The starting design is a nanobody set against the strands and loops of acyl-coenzyme A thioesterase 13 from Rosoideae.

Target sequence: MEDKKLQKSKKWLDDLSKGAEGIHELEALTVAGLQVIHAHKGFFLCHFIVPSHLSDQDGNWHVGAIATIVDDVGAATVYSAVGDVKSVDFTISYYSRVKIKEEVELEAEIVGDMGKLICVVVKVTRKENGQLVALGKQWMAPFSIKTHQSPVTSRL

Starting binder: DVQLVESGGGLVQAGGSLRLSCAASGFTISKYRVYWGRQAPGKGREWVSGISPKFDSPYYASSVKGRFTISRDNAKNTLYLQMNNLKPEDTALYYCATLISDSILEPNTTRYWGQGTQVTVSS

The two are predicted to dock like this:
């Protein structure tokens, strides 16, 4: 059974991937075509074919585009488990280059919960052989609001 | 050495059933996420079902939900896929897969695929 947080995270990523109205232009351009393959509370598996508009000068997937999609998938993964959060820290390490039109998978998983902070890791791997492309680590804090049904707009 | 060996494929009439097995060696199947995937002729690979020690319920692709059931036998270190009410669209090479690393923070990762077992559903 899916719950509301998971459904909202999946819908948010789907809306980004389709360039829905109200999405920041950078995120929409970077995430266009992302497919959510498997999702549970605190875990997302996504598939992505690197589009040519995200190319750097050498025909590689631009490192800034990688950082943006990693951040978005990580945020959706944390939201699916705990709801509204804000980013506290984001680190990304790059291990190998990916050419445009190559296929990758993004696997995101909550790996730590320190009561106040939640750590999510996003592994980007080549679909063919699992070779590591990038590893993102993001610390996020729960975003507390009053119970008067105020909207929360951090990442979701 | 990590190995995944699928079996149980074959030719079956539409509406029929098959049970696939994936014998794992070189790692403990209950400790990692493991998936069944398939590749139909002329199409890319897709994940069909998956199971993880961290999830309460298995994953199923929408095209197979309600018809396929994933399970495992930890004593035999074996993953299963029960496929019921098979359709011609289910015709594909079926394989199991896992991603092994010492931890999620470890940069050394390797995806292991089985060689696959063919399932052919005649109309």
């Amino acid at each position: 059974m899916e719950d509301k947080k998971l459904q909202k995270s999946k819908k948010w990523l789907d809306d980004l991937s389709k360039g829905a109205e109200g999405i920041h232009e950078l995120e929409a351009l970077t995430v266009a075509g992302l497919q959510v393959i498997h999702a549970h509370k605190g875990f997302f598996l996504c598939h992505f074919i690197v589009p040519s508009h995200l190319s750097d000068q050498d025909g590689n997937w631009h490192v800034g585009a990688i950082a943006t999609i990693v951040d978005d998938v990580g945020a959706a993964t944390v939201y699916s488990a705990v709801g509204d959060v804000k980013s506290v820290d984001f680190t990304i390490s790059y291990y190998s280059r990916v050419k445009i039109k190559e296929e990758v998978e993004l696997e995101a998983e909550i790996v730590g919960d320190m009561g106040k902070l939640i750590c999510v890791v996003v592994k980007v791997t080549r679909k063919e052989n699992g070779q590591l492309v990038a590893l993102g680590k993001q610390w996020m804090a729960p975003f507390s609001i009053k119970t008067h049904q105020s909207p929360v707009t951090s990442r979701l | 050495d990590v190995q995944l060996v699928e079996s149980g494929g074959g030719l079956v009439q539409a509406g029929g059933s098959l049970r696939l097995s994936c014998a794992a060696s070189g790692f403990t199947i209950s400790k990692y996420r493991v998936y069944w995937g398939r590749q139909a002729p002329g199409k890319g690979r897709e994940w069909v079902s998956g199971i993880s020690p961290k999830f309460d319920s298995p994953y199923y692709a929408s095209s197979v939900k309600g018809r396929f059931t994933i399970s495992r036998d930890n004593a035999k270190n074996t993953l299963y896929l029960q496929m019921n009410n098979l359709k011609p669209e289910d015709t594909a090479l079926y394989y199991c897969a896992t991603l092994i690393s010492d931890s999620i923070l470890e940069p050394n990762t390797t995806r292991y695929w089985g060689q696959g077992t063919q399932v052919t559903v005649s109309s």

Residues are numbered sequentially along each chain. The binder's CDR2 loop rests on the target's Ile37, His38, His40 and Phe43, while CDR3 lies across the target's Val121, Lys123 and the loop around Asn129. Binder residues Arg33, Lys54 and Arg111 pair with target glutamates. Each step mutates the template, meaning the best design so far. All structures and binding outcomes here are computational predictions, and none has been measured experimentally.

## Step 1: Ile104 and Pro107

Problem: What happens with methionine in place of Ile104 and valine in place of Pro107?

Solution: The modelled interface improves, and this becomes the template. Met104 adds packing against the target's Glu107 and Ala108, and a backbone hydrogen bond replaces packing with its Lys123. Val107 keeps target Tyr95 and also reaches Leu132. Broader nonpolar coverage probably helps, though neither mutation can be credited alone.

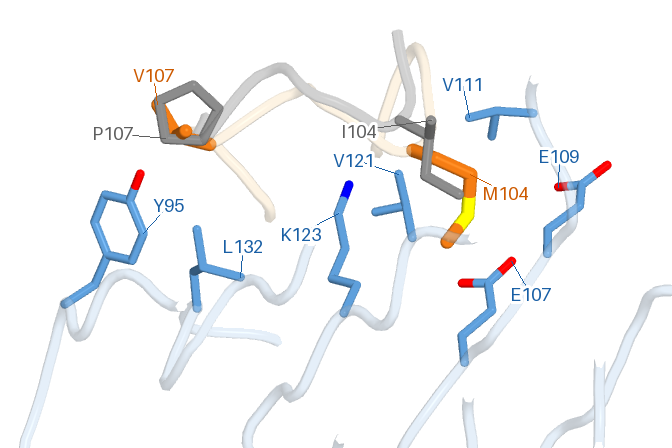
Methionine and valine (orange) in place of Ile104 and Pro107 (gray), with target residues including Tyr95, Val121 and Leu132 (blue). The close-ups each come from a single predicted structure, whose polar contacts are dashed; some don't hold up in repeat predictions, and the text doesn't count them.

## Step 2: Ser103

Problem: How does asparagine in place of Ser103 fare?

Solution: It is predicted to be harmless, without gain, so the template stays. Both residues bond to target Lys123 through the backbone, which needs no particular side chain.

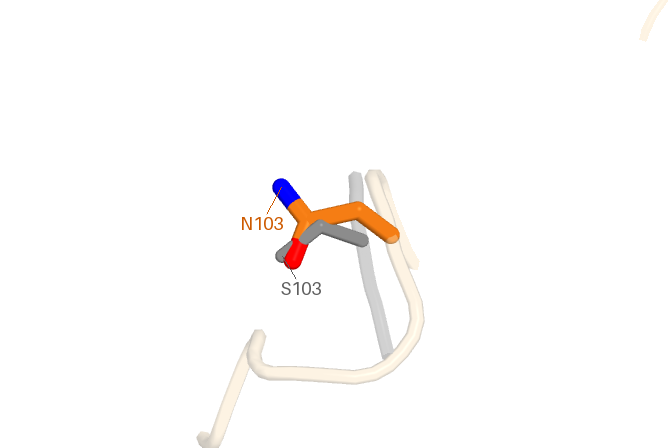
Asparagine in place of Ser103, with no target residue near enough to draw.

## Step 3: Ser57 and Arg111

Problem: What about leucine in place of Ser57 and histidine in place of Arg111?

Solution: The pair is predicted to be very damaging, and no reliable complex emerges. In the template, Ser57 only grazes target His40, whereas Arg111 forms a salt bridge with target Glu105 and hydrogen bonds to the target backbone at Lys127 and Asn129. Arginine has more to lose, but either mutation could be responsible.

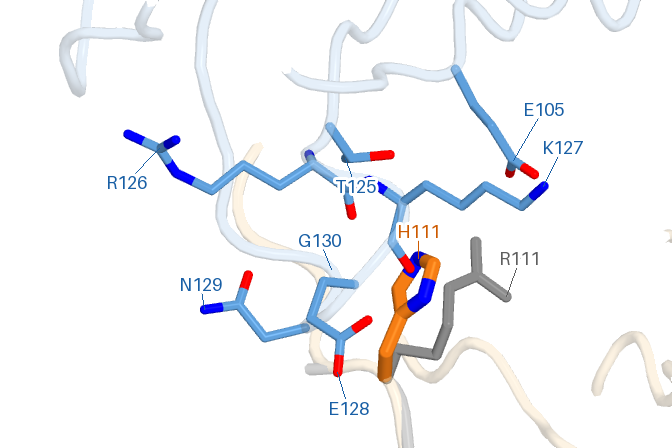
Histidine in place of Arg111, overlaid on the template's pose near target Glu105, Lys127 and Asn129.

## Step 4: Ser103

Problem: What does aspartate in place of Ser103 do?

Solution: It gives a poorer predicted binder. The backbone bond to target Lys123 survives, so the contacts do not explain this. Negative charge may be unwelcome on this glutamate-rich face.

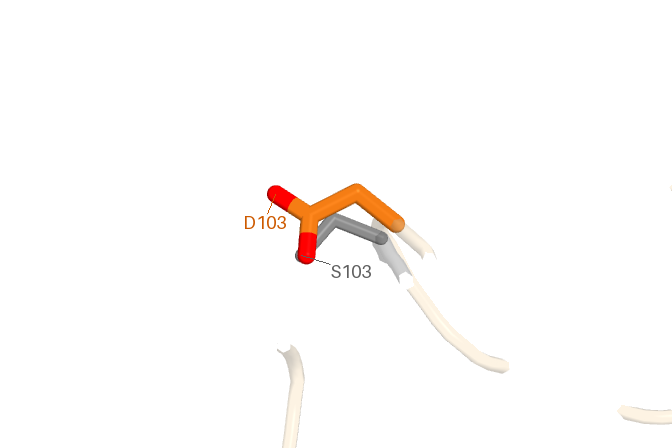
Aspartate in place of Ser103, with no target residue within drawing range.

## Step 5: Phe55 and Thr109

Problem: What follows from tyrosine in place of Phe55 and glutamate in place of Thr109?

Solution: The modelled interface deteriorates sharply, leaving the binder's placement uncertain. Phe55 ordinarily lies against the target's His40 and Phe43, while Thr109 touches its Lys123 and bonds to its Gly130 backbone. The added hydroxyl or the longer, charged glutamate might fit badly, but their effects cannot be separated.

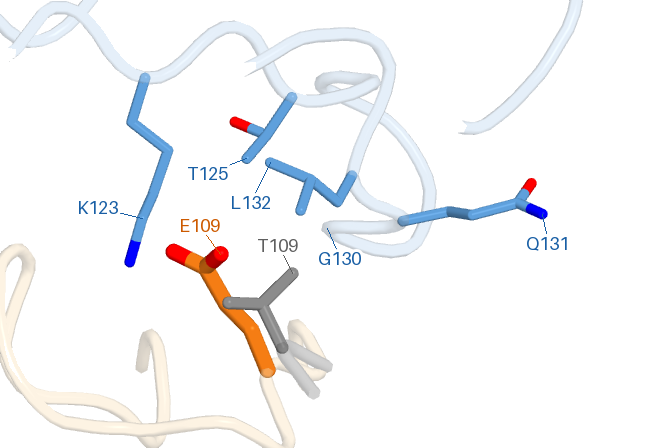
Glutamate in place of Thr109, overlaid on the template's pose near target Lys123, Gly130 and Leu132.

## Step 6: Thr110 and Arg111

Problem: How do alanine in place of Thr110 and glutamine in place of Arg111 fare?

Solution: They are predicted to be tolerated, and the template is unchanged. Position 110 skims the target either way. Gln111 loses the links to target Glu105 and Lys127 but keeps the backbone bond with Asn129. Elsewhere, binder Arg45 and Trp47 lose polar contacts, while Ser57 gains hydrogen bonds to target His38 and His40, perhaps compensating.

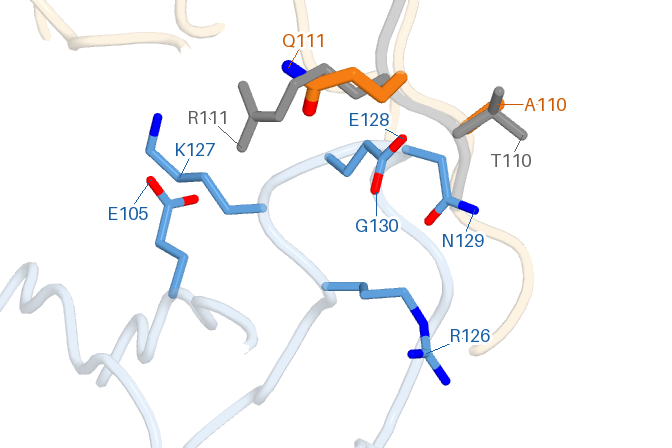
Alanine and glutamine in place of Thr110 and Arg111, near target Glu105, Asn129 and Gly130.

## Step 7: Tyr59

Problem: What is the effect of leucine in place of Tyr59?

Solution: It is predicted to be very harmful, with no convincing placement of the binder. Tyrosine lies against the target's Ile37 and His38, and a shorter, branched side chain probably cannot replace its broad ring.

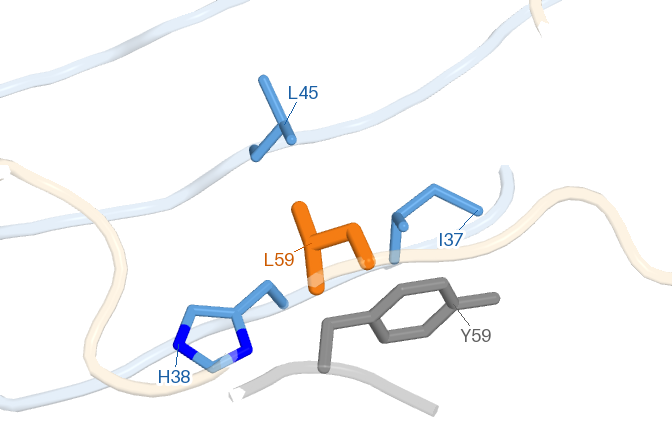
Leucine in place of Tyr59, beside target Ile37, His38 and Leu45.

## Step 8: Arg111

Problem: What does histidine in place of Arg111 do alone?

Solution: The result is a far poorer predicted binder with no dependable pose, so this mutation could account for step 3. Short and mostly neutral, histidine is unlikely to bridge to target Glu105. Since glutamine is tolerated without that bridge in step 6, the ring's shape may also matter.

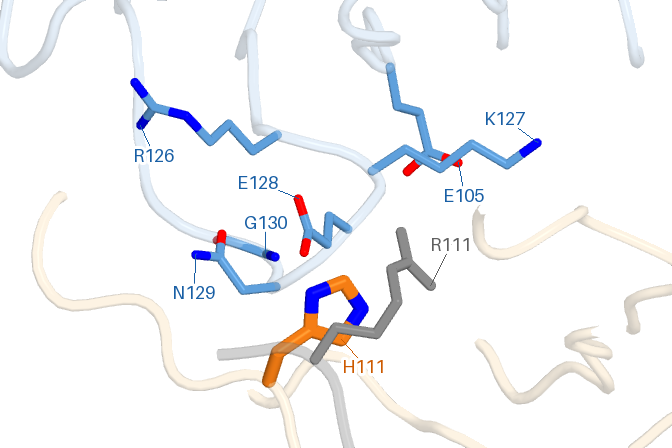
Histidine in place of Arg111, facing target Glu105, Lys127 and Asn129.

## Step 9: Met104

Problem: How about aspartate in place of Met104?

Solution: The modelled interface deteriorates severely, and the pose becomes unreliable. Methionine covers the target's Ala108, Val111 and Val121, along with Glu107 and Glu109. Aspartate would likely sacrifice nonpolar packing and repel both glutamates.

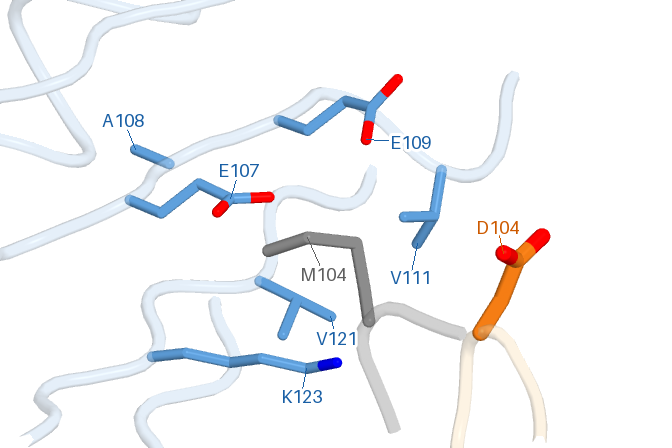
Aspartate in place of Met104, among target Glu107, Glu109, Val111 and Val121.

## Step 10: Glu106

Problem: What comes of tyrosine in place of Glu106?

Solution: It is predicted to be highly damaging, and the binder cannot be placed confidently. Glu106 makes only a backbone bond to target Lys123, which does not explain so large an effect. Its side chain may support the shape of CDR3.

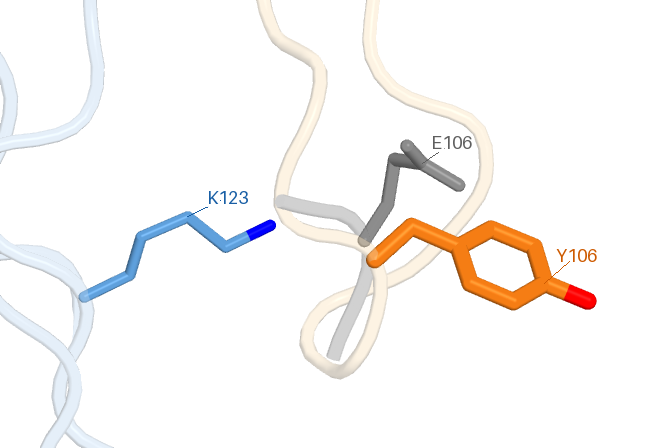
Tyrosine in place of Glu106, next to target Lys123.

## Step 11: Met104

Problem: How does tyrosine in place of Met104 compare?

Solution: This is a much poorer predicted binder, lacking a trustworthy pose. Flexible methionine can follow the target surface from Glu107 to Val121, where a rigid ring is probably too bulky.

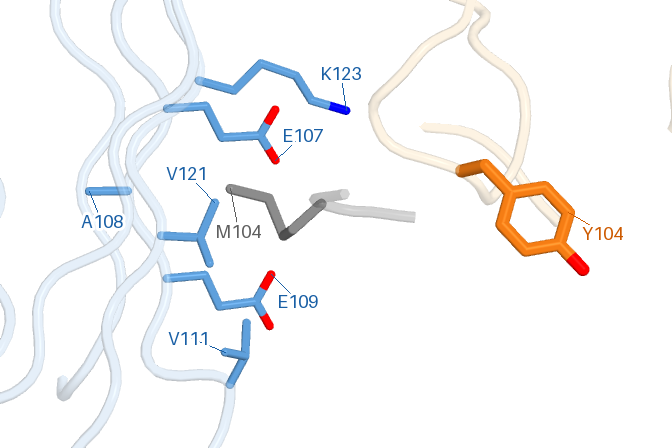
Tyrosine in place of Met104, overlaid on the template's pose near target Glu107, Val111 and Val121.

## Step 12: Phe55 and Arg111

Problem: What happens with valine in place of Phe55 and tyrosine in place of Arg111?

Solution: Together they are predicted to be very harmful, with no clear binding arrangement. Both Phe55's packing against target His40 and Phe43 and Arg111's polar network are at stake. A ring at 111 recalls step 8, but valine's share is unknown.

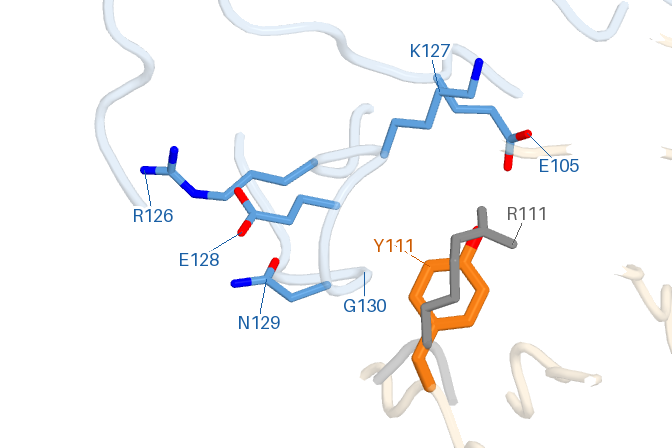
Tyrosine in place of Arg111, near target Glu105, Lys127 and Asn129.

## Step 13: Val107

Problem: What does isoleucine in place of Val107 change?

Solution: The modelled interface holds steady, and valine stays. Both branched side chains meet the target's Tyr95 and Leu132, and the extra carbon finds no new partner.

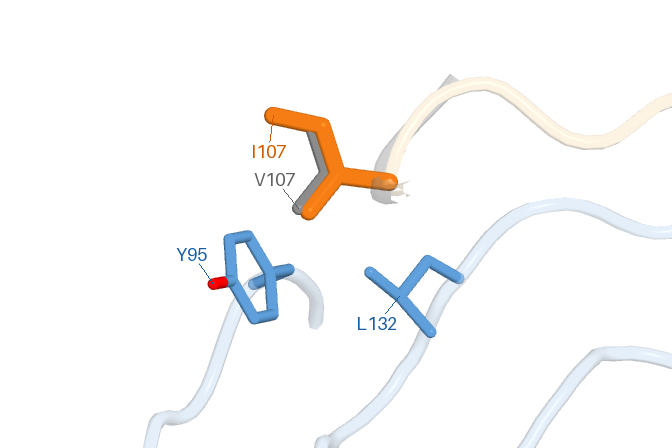
Isoleucine in place of Val107, beside target Tyr95 and Leu132.

## Step 14: Arg111

Problem: What about phenylalanine in place of Arg111?

Solution: It is predicted to be harmful. The ring touches target Asn129 and Gly130, but arginine's salt bridge and hydrogen bonds are gone, including the backbone bond that glutamine keeps. New contacts from binder Lys54 apparently do not make up the loss.

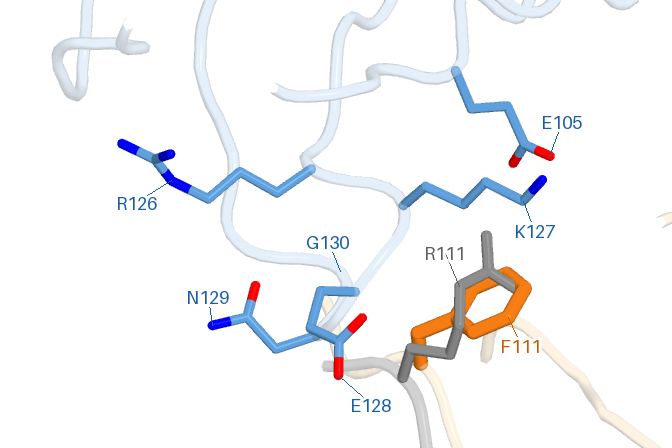
Phenylalanine in place of Arg111, near target Glu105, Asn129 and Gly130.

## Step 15: Met104

Problem: How does valine in place of Met104 fare?

Solution: The modelled interface deteriorates. Valine makes no lasting contact, whereas methionine spans the target's strands. Being nonpolar seems insufficient here without reach.

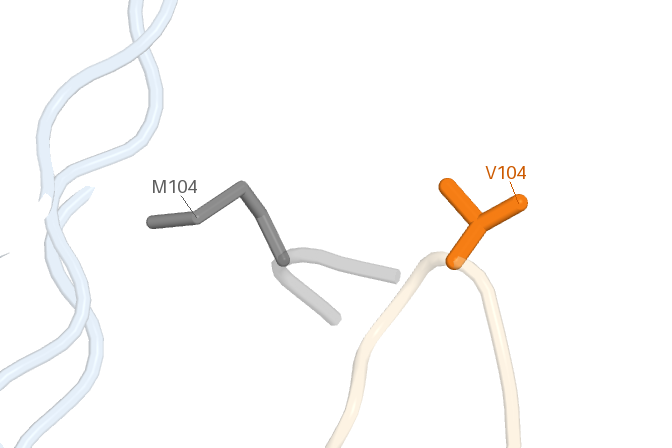
Valine in place of Met104, with the template overlaid on the new pose and no target residue close enough to show.

## Step 16: Asp56

Problem: What is the effect of proline in place of Asp56?

Solution: It is predicted to be advantageous and joins the template. Aspartate has no stable contact, and proline only brushes target His38 and His40. Elsewhere, binder Tyr35 gains hydrogen bonds to target His47 and Glu105, while binder Trp47 loses Glu105 and Phe55 loses His40. Proline may act indirectly, by stiffening CDR2 or removing a negative charge.

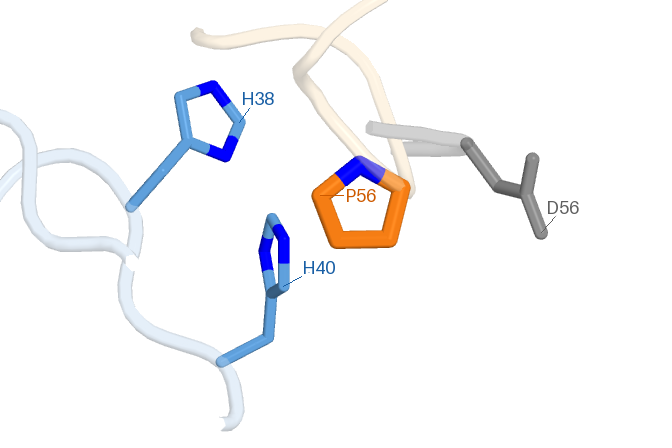
Proline in place of Asp56, with the previous template overlaid on the new pose near target His38 and His40.

## Step 17: Phe55

Problem: What does alanine in place of Phe55 do?

Solution: It yields a better predicted binder and is kept. Phenylalanine has by now shifted onto target His38 and Leu45, whereas alanine sits against His40. Binder Trp47, Lys54 and Tyr59 gain packing with target Ile37, Glu109 and Leu45 respectively, although binder Arg33 loses its bridge to Glu107 and Tyr35 leaves His47. The small side chain may let its neighbors settle closer.

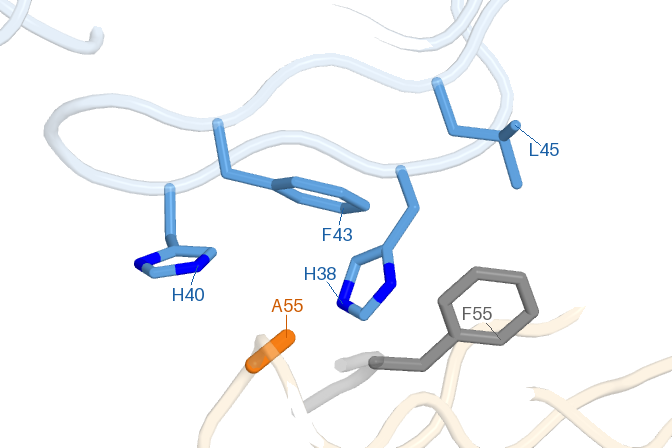
Alanine in place of Phe55, near target His38, His40, Phe43 and Leu45.

## The resulting design

The best design is the one from step 17, carrying Ala55, Pro56, Met104 and Val107. It is a far better predicted binder than the start, with moderate confidence in its modelled interface.

Final binder: DVQLVESGGGLVQAGGSLRLSCAASGFTISKYRVYWGRQAPGKGREWVSGISPKAPSPYYASSVKGRFTISRDNAKNTLYLQMNNLKPEDTALYYCATLISDSMLEVNTTRYWGQGTQVTVSS

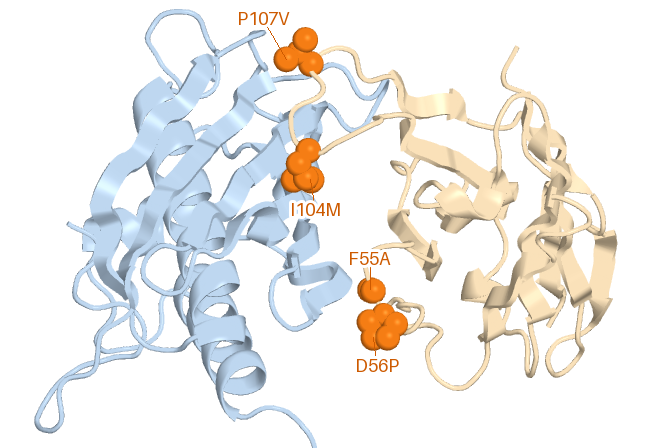
The final complex, with the target pale blue, the binder pale orange and side chains that differ from the start as orange spheres.

Against this target, the predictions favor a CDR3 with long, flexible methionine at 104 over the target's strands, and valine or isoleucine at 107 against its Tyr95 and Leu132. Arginine at 111 links target Glu105 to the Asn129 loop, though glutamine is tolerated alongside alanine at 110. In CDR2 the predictions favor small alanine at 55, rigid proline at 56 and aromatic tyrosine at 59.

They argue against rings at binder position 111, against short, acidic or bulky side chains at 104, and against aspartate at 103, tyrosine at 106 and leucine at 59.